# Tuning a nanobody against a head-tail adaptor protein

The target is a head-tail adaptor protein from Paracoccaceae. The nanobody's site spans strands, loops and part of a helix, and mixes charged and nonpolar side chains. Every structure and binding outcome here is computed, and none is measured.

Target sequence: MASALADTFGALVPYTPTGGATRPVQSILRRTPVRAIGPDGVDVLVTSPSWRVRRDLVPELRRGDLVEDAQGTLRVLNVWPQGSPAADAHLICELEDTTE

Starting nanobody: QVQLQESGGGLVQAGGSLRLSCTTSGFTSGFYVMSWFRQAPGEEREFVGEINVDSDFTRYADSVKGRFTISRDNAKNTFYLQMNSLKTEDTAVYYCARDDLVYRGSYSLDWYDPWGQGTQVTVSS

The predicted pose of the binder on its target:
Amino acid sequence: MASALADTFGALVPYTPTGGATRPVQSILRRTPVRAIGPDGVDVLVTSPSWRVRRDLVPELRRGDLVEDAQGTLRVLNVWPQGSPAADAHLICELEDTTE
Amino acid sequence: QVQLQESGGGLVQAGGSLRLSCTTSGFTSGFYVMSWFRQAPGEEREFVGEINVDSDFTRYADSVKGRFTISRDNAKNTFYLQMNSLKTEDTAVYYCARDDLVYRGSYSLDWYDPWGQGTQVTVSS
């Protein structure tokens, strides 16, 4: 129940911006493939773990920022802006597992 | 095509101020990071600071925090680097560069594209 609701509505994901303190962010972290729309309108299949987050919640987002799930720490690799500015502006961030 | 051009460099005495400009053309996206780098002779390019264009969030290298400020004027398609309390160690060629944050194929590709041609800043004692 809680896991299925978290997958649908998201959960508080620990987010650590480069040079900043960790904070919880209401967002969706998945380890299954998702589709994103690239800059030319072409579909991109993100087969790595991904992080779906509202654009306005992460104004400082940068490559190398960290997020965490139950399995460990993941690093933001690429960022795909999605939705429209008026309705559902969000980011799909491609993540890589860290091997620390 | 996307182009960047820096300007505003010159000779200034230590303790002085200088404002650099980075004029953009041909940009098709409003989602990117504009970064400033500098390079002294015989050294690698060093990060100075950057601005997330979508949010106007800025961050700076420790060596310039409190002295340098990044801003922009959207009407002029221009980013600024305001440099105050200049030191001789700030002498370098200054570059602006764009990171559009989107994956560019193989991991070996430089994700900063384009780079400006650079503008010389010389700080005399």
């Amino acid at each position: 129940m809680a896991s299925a609701l978290a997958d649908t509505f998201g959960a508080l994901v620990p987010y650590t911006p480069t040079g900043g303190a960790t904070r919880p962010v209401q967002s969706i972290l998945r380890r299954t493939p998702v589709r994103a729309i690239g800059p030319d309108g072409v579909d991109v299949l993100v087969t790595s773990p991904s992080w779906r987050v509202r654009r306005d919640l992460v104004p400082e987002l940068r490559r190398g920022d960290l997020v965490e799930d139950a399995q460990g720490t993941l690093r933001v690799l690429n960022v795909w802006p999605q939705g429209s500015p008026a309705a559902d502006a969000h980011l799909i961030c491609e993540l890589e597992d860290t091997t620390e | 095509q996307v182009q960047l051009q820096e300007s505003g460099g010159g000779l200034v005495q230590a303790g002085g101020s200088l404002r650099l400009s980075c004029t953009t053309s041909g940009f098709t996206s409003g989602f990117y990071v504009m970064s400033w780098f500098r390079q002294a002779p015989g050294e690698e390019r060093e990060f100075v600071g950057e601005i997330n264009v979508d949010s106007d969030f800025t961050r700076y290298a420790d060596s310039v925090k409190g002295r340098f400020t990044i801003s922009r004027d959207n009407a002029k398609n221009t980013f600024y680097l305001q440099m105050n309390s200049l030191k001789t160690e700030d002498t370098a060629v200054y570059y602006c560069a764009r990171d559009d944050l989107v994956y560019r194929g193989s991991y070996s590709l430089d994700w900063y594209d384009p780079w400006g041609q650079g503008t010389q800043v010389t700080v005399s004692s």

Each variant is compared with the template, the best design so far. Mutations come in pairs, so neither can take sole credit or blame. Residues belong to the binder unless marked as the target's.

## The CDR2 edge and neighboring loops

Problem: Phe57 rests on target Glu60, and Val102 on target Pro39 and Trp80. Does mutating phenylalanine 57 to leucine and valine 102 to arginine raise, lower or preserve predicted binding?

Solution: It lowers it sharply. No reliable pose emerges, so there are no new contacts to explain why.

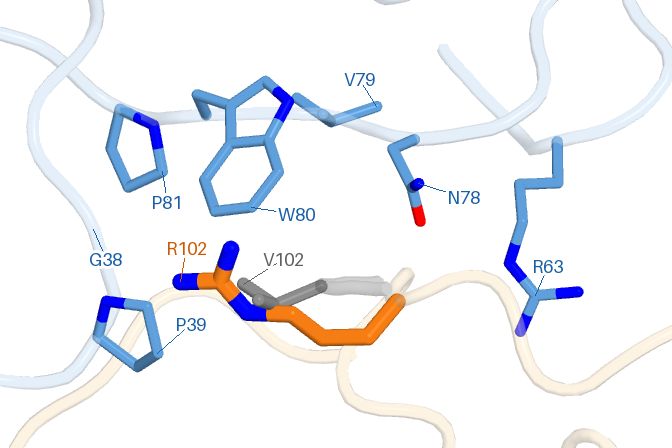
Valine 102 to arginine near target Pro39 and Trp80, with the old side chain gray, the new one orange and target residues blue. The close-ups each come from a single predicted structure, whose polar contacts are dashed; the text counts only contacts that most of the models share.

Problem: Phe57 meets target Glu60, while Asp99 forms salt bridges with target Arg62 and Arg63. Gain, loss or no change from phenylalanine 57 to arginine and aspartate 99 to asparagine?

Solution: A large predicted loss, with uncertain placement. Removing an acid and adding a positive charge probably suits these arginines poorly.

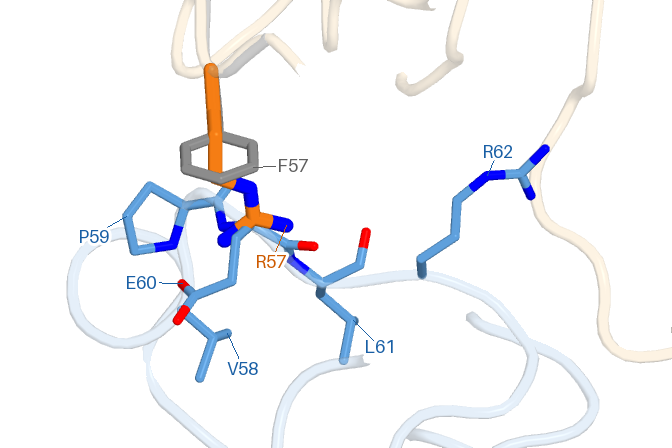
Phenylalanine 57 to arginine, overlaid on the template's pose near target Pro59, Glu60 and Arg62.

Problem: Asn52 hydrogen-bonds to the backbone of target Pro59 and Leu61, and Phe57 covers target Glu60. Would asparagine 52 to methionine and phenylalanine 57 to leucine strengthen binding?

Solution: No, predicted binding weakens greatly, and the pose is unresolved. Methionine presumably cannot replace asparagine's hydrogen bonds.

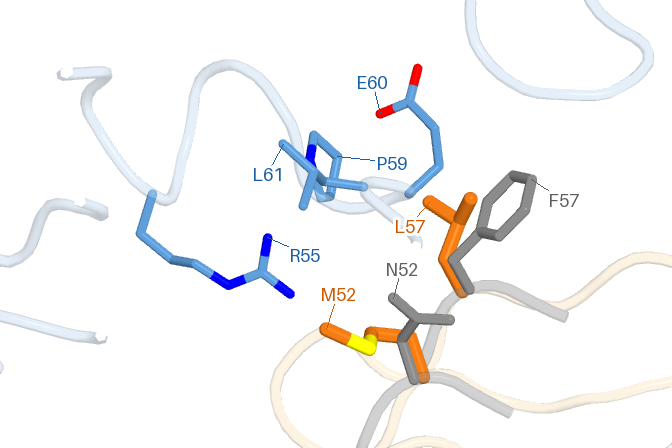
Asparagine 52 to methionine and phenylalanine 57 to leucine, beside target Pro59, Glu60 and Leu61.

## The CDR1 patch and flanking contacts

Problem: Phe31 sits against target Arg55, Val79, Pro81 and Leu91, and Tyr103 against target Asn78 and Trp80. Does mutating phenylalanine 31 to glutamate and tyrosine 103 to isoleucine raise, lower or preserve binding?

Solution: It lowers predicted binding greatly, leaving no dependable pose. A charge on that mostly nonpolar patch may be costly.

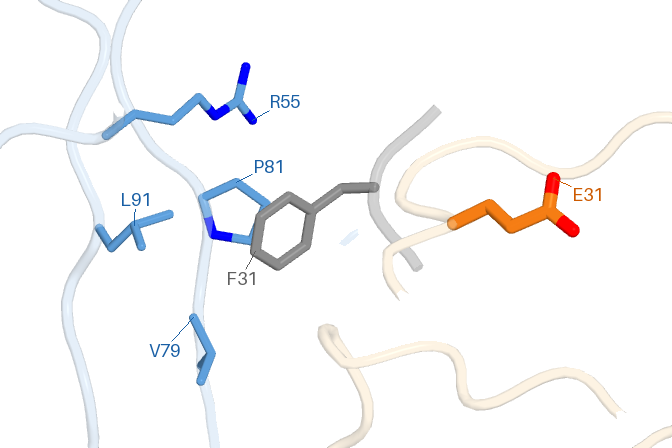
Phenylalanine 31 to glutamate, overlaid on the template's pose among target Arg55, Val79, Pro81 and Leu91.

Problem: Phe57 contacts target Glu60, and Tyr103 target Asn78 and Trp80. Gain, loss or no change from phenylalanine 57 to leucine and tyrosine 103 to isoleucine?

Solution: A large predicted loss. The binder cannot be placed reliably, perhaps because branched side chains substitute poorly for a flat ring at one or both positions.

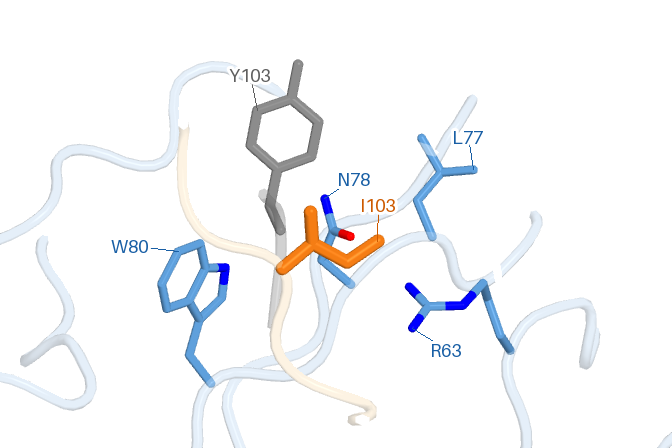
Tyrosine 103 to isoleucine, near target Arg63, Asn78 and Trp80.

Problem: Asn52 bonds to target Pro59 and Leu61, and Val102 touches target Pro39 and Trp80. Would asparagine 52 to tyrosine and valine 102 to alanine strengthen binding?

Solution: No, it is predicted to weaken. Tyr52 bonds to the backbone of target Glu60 and Leu61, but Glu50, Asp54 and Ser55 each lose a contact, and Ala102 only grazes the target. The ring may displace its neighbors.

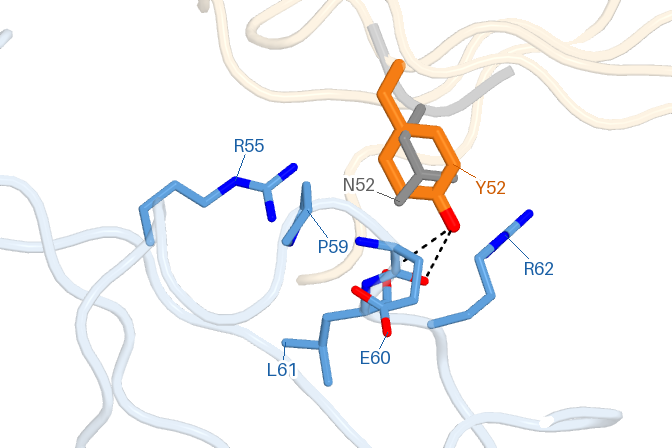
Asparagine 52 to tyrosine, beside target Glu60, Leu61 and Arg62.

Problem: Phe31 occupies the patch around target Pro81, and Asp54 forms a salt bridge with target Arg55. Does mutating phenylalanine 31 to tyrosine and aspartate 54 to glycine raise, lower or preserve predicted binding?

Solution: It raises it, and this variant becomes the template. Tyr31 lies against target Arg55, Pro81 and Leu91, while Gly54 makes no lasting contact. The contacts do not explain the gain, though glycine might ease the loop's turn.

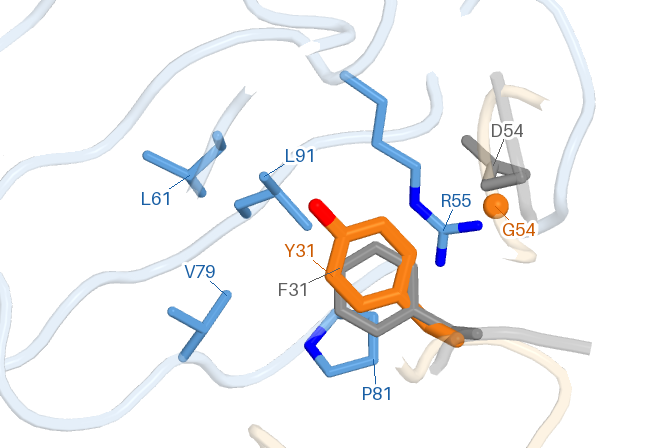
Phenylalanine 31 to tyrosine and aspartate 54 to glycine, near target Arg55, Pro81 and Leu91.

## CDR3 along the target strand

Problem: Tyr103 now only brushes target Pro39, and Tyr107 has no stable contact. Gain, loss or no change from tyrosine 103 to phenylalanine and tyrosine 107 to tryptophan?

Solution: Essentially no predicted change, so the template stays. Leu101 gains a backbone hydrogen bond to target Arg63, but neither new ring engages much, which may explain the tie.

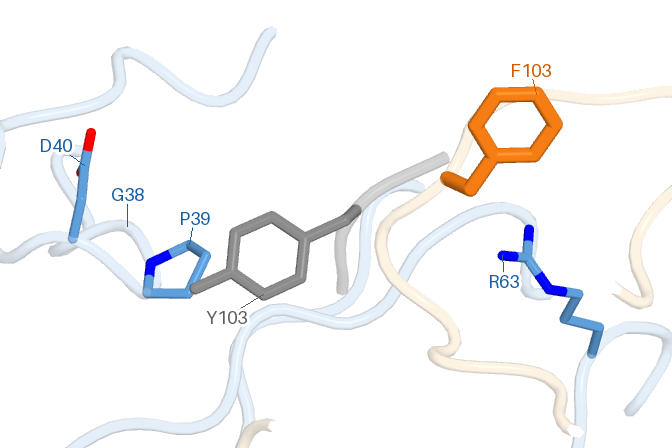
Tyrosine 103 to phenylalanine, near target Pro39 and Arg63.

Problem: Leu101 touches target Arg63 and Val79, pairing backbones with the latter. Arg104 rests on target Asn78, near the like charge of target Arg63. Would leucine 101 to glutamate and arginine 104 to lysine strengthen binding?

Solution: No, modelled binding weakens. Glu101 keeps the pairing and adds a salt bridge to target Arg62, while Lys104 hardly reaches the target. Stripping water from glutamate may cost more than the bridge returns.

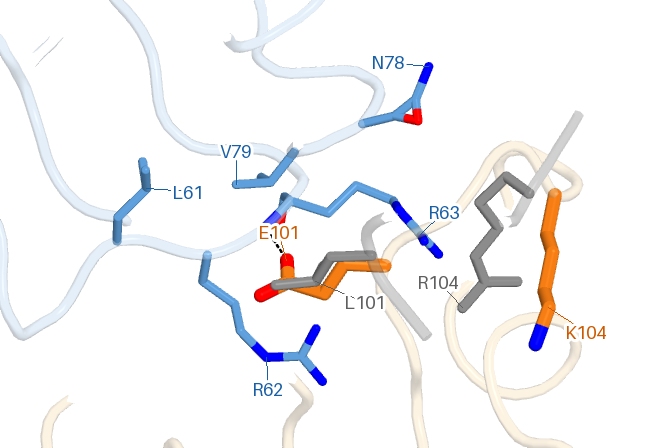
Leucine 101 to glutamate and arginine 104 to lysine, near target Arg62, Arg63, Asn78 and Val79.

Problem: Gly30 has no regular partner, and Val102 leans on target Pro39 and Trp80. Does mutating glycine 30 to serine and valine 102 to serine raise, lower or preserve binding?

Solution: It raises predicted binding, and both mutations enter the template. Ser102 still touches target Pro39, and its backbone bonds to target Trp80. Ser30 skims target Pro85, and Tyr31 trades target Arg55 for target Val79. A small polar residue may let CDR3 settle better.

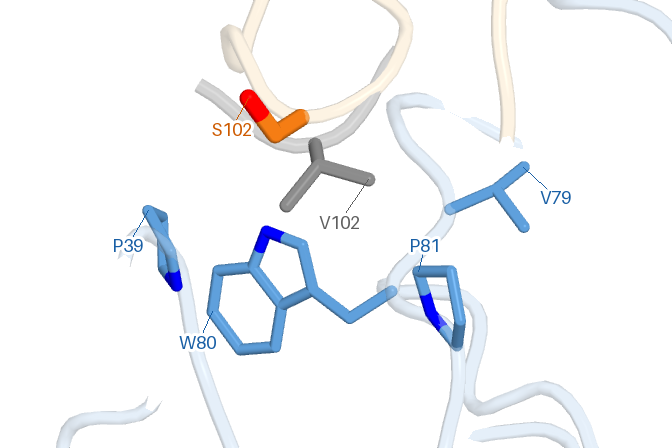
Valine 102 to serine, near target Pro39 and Trp80.

Problem: Tyr103 bonds through its backbone to target Arg63, and Ser106 has no persistent contact. Gain, loss or no change from tyrosine 103 to asparagine and serine 106 to lysine?

Solution: A predicted gain, and both are carried forward. The Asn103 backbone bonds to target Arg63 and Asn78, and the Leu101 backbone to target Arg63, while Lys106 stays free. Ser102 exchanges its earlier contacts for packing against target Trp80, and Tyr31 returns to target Arg55. Shedding the ring may improve the backbone's fit.

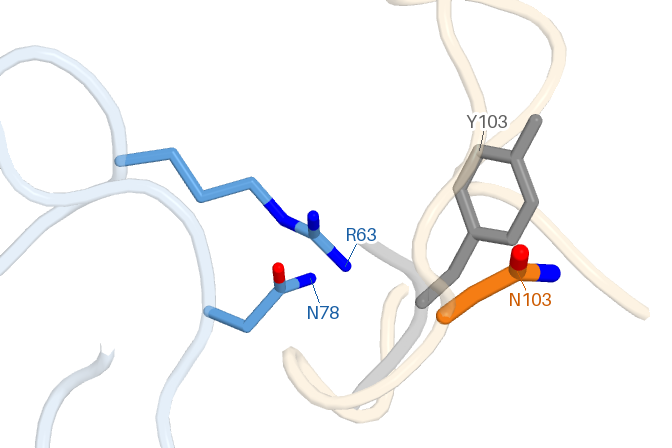
Tyrosine 103 to asparagine, beside target Arg63 and Asn78.

## The target's arginine loop and its surroundings

Problem: Phe57 covers target Pro59 and Glu60. Arg59 bonds to the backbone of target Glu60 and touches target Arg62. Would phenylalanine 57 to lysine and arginine 59 to tryptophan strengthen binding?

Solution: No, predicted binding falls steeply, with no trustworthy pose. The pair probably disrupts CDR2's hold on this loop.

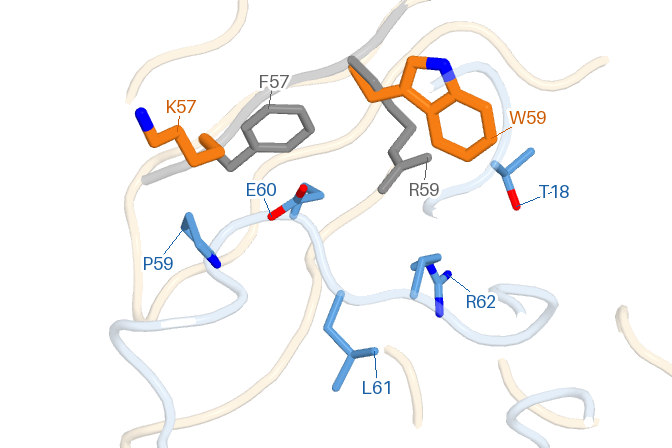
Phenylalanine 57 to lysine and arginine 59 to tryptophan, overlaid on the template's pose near target Pro59, Glu60 and Arg62.

Problem: Phe57 lies on target Pro59 and Glu60, and Ser102 on target Trp80. Does mutating phenylalanine 57 to glycine and serine 102 to isoleucine raise, lower or preserve predicted binding?

Solution: It lowers it severely. Placement is uncertain, as in every variant lacking Phe57, which suggests that this ring matters.

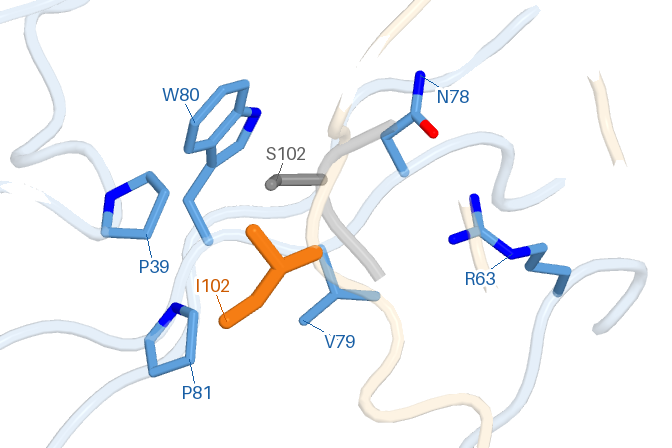
Serine 102 to isoleucine, near target Pro39 and Trp80.

Problem: Arg59 holds target Glu60 and Arg62. Arg104 now bonds to the backbone of target Leu45, lies against target Trp80 and forms a salt bridge with target Glu94. Gain, loss or no change from arginine 59 to asparagine and arginine 104 to valine?

Solution: A large predicted loss. Neither replacement maintains contact, probably because both are too short.

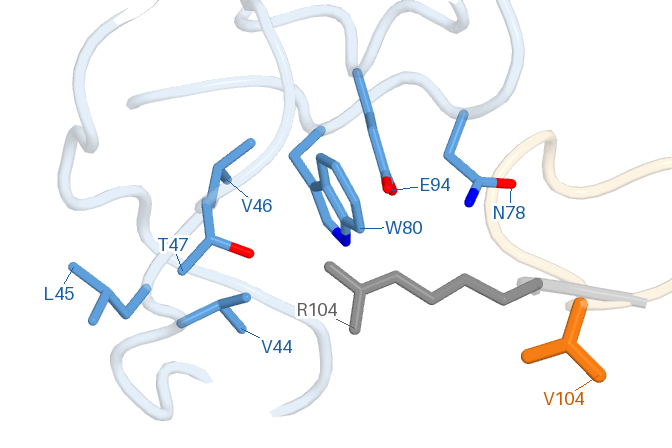
Arginine 104 to valine, near target Leu45, Trp80 and Glu94.

Problem: Val33 touches target Arg62, and Leu101 engages target Arg63 and Val79. Would valine 33 to tyrosine and leucine 101 to aspartate strengthen binding?

Solution: No, it is expected to weaken greatly. Tyr33 adds bonds to the target's backbone and Asp101 forms salt bridges with target Arg62 and Arg63, but Arg59 and Tyr112 lose their contacts with target Arg62. Added bulk or buried charge may upset that network.

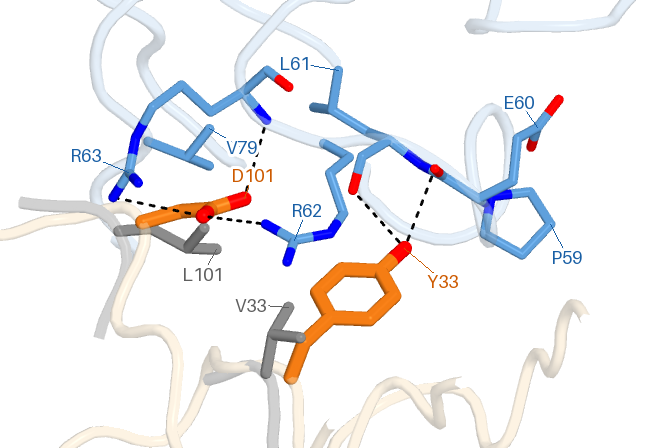
Valine 33 to tyrosine and leucine 101 to aspartate, near target Arg62, Arg63 and Val79.

Problem: Tyr31 meets target Arg55, Pro81 and Leu91, and Ser55 bonds to the backbone of target Pro59. Does mutating tyrosine 31 to phenylalanine and serine 55 to phenylalanine raise, lower or preserve binding?

Solution: It lowers predicted binding, despite new hydrogen bonds nearby. Phe31 keeps the patch. Phe55 touches target Arg55, Asp56 and Pro59 but lacks serine's bond, and Phe57 leaves target Pro59, possibly crowded out.

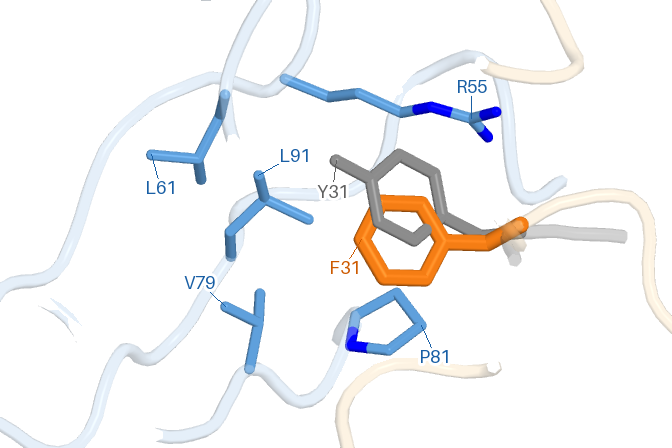
Tyrosine 31 to phenylalanine, among target Arg55, Val79, Pro81 and Leu91.

Problem: Glu50 forms a salt bridge with target Arg62, and Arg104 spans target Leu45, Trp80 and Glu94. Gain, loss or no change from glutamate 50 to aspartate and arginine 104 to threonine?

Solution: A predicted loss. Asp50 keeps its bridge, but the binder shifts and Asp99 loses its own to target Arg62. Thr104 reaches only target Asn78 and Trp80. Side-chain length probably matters here.

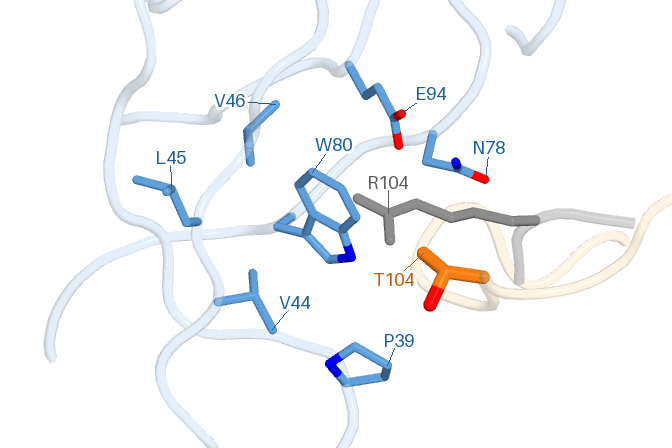
Arginine 104 to threonine, near target Asn78, Trp80 and Glu94.

Problem: Asn52 now only grazes target Pro59 and Leu61, and Trp111 rests on target Arg63. Would asparagine 52 to tyrosine and tryptophan 111 to aspartate strengthen binding?

Solution: No, computed binding is far weaker. Tyr52 contacts target Glu60 and Arg62, but Asp111 disengages, the binder moves, and Tyr31, Glu50 and Arg59 each lose a contact. Crowding at 52 and the missing indole may both contribute.

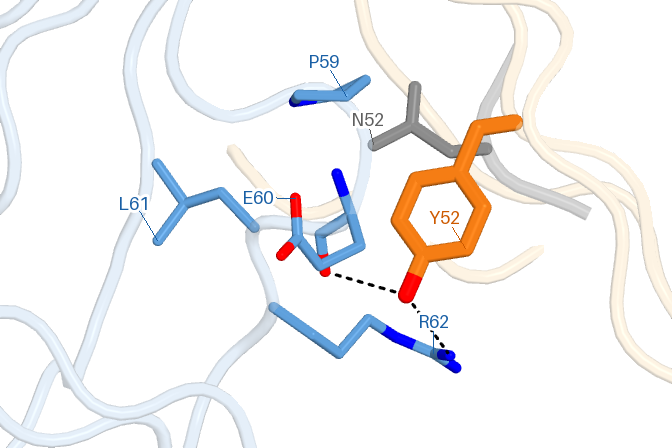
Asparagine 52 to tyrosine, beside target Pro59, Glu60 and Arg62.

## The whole interface

The best design carries Ser30, Tyr31, Gly54, Ser102, Asn103 and Lys106. Its interface is confidently modelled, and its predicted binding is far better than the starting nanobody's.

Final nanobody: QVQLQESGGGLVQAGGSLRLSCTTSGFTSSYYVMSWFRQAPGEEREFVGEINVGSDFTRYADSVKGRFTISRDNAKNTFYLQMNSLKTEDTAVYYCARDDLSNRGKYSLDWYDPWGQGTQVTVSS

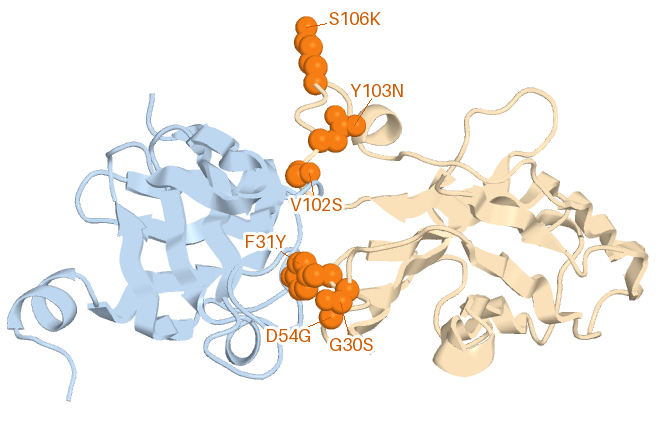
The final complex, with the target pale blue, the binder pale orange and side chains that differ from the start as orange spheres.

The predictions favor surrounding target Arg62 and Arg63 with acids at binder positions 50 and 99, a compact Val33, and the aromatic Trp111 and Tyr112. Along the adjoining target loop they favor Phe57, a long Arg59 and a small hydrogen-bonding Ser55, while the patch around target Pro81 suits an aromatic at 31. In CDR3 they favor a nonpolar Leu101 paired with target Val79, small polar residues at 102 and 103, and Arg104 reaching target Glu94.

They disfavor bulk at 33, 52 and 55, acids at 31, 101 and 111, and replacing Phe57, Arg59 or Arg104, although each lesson rests on paired mutations. Extra salt bridges to the target's arginines do not guarantee a predicted gain, and preserving the network already around them appears to matter more.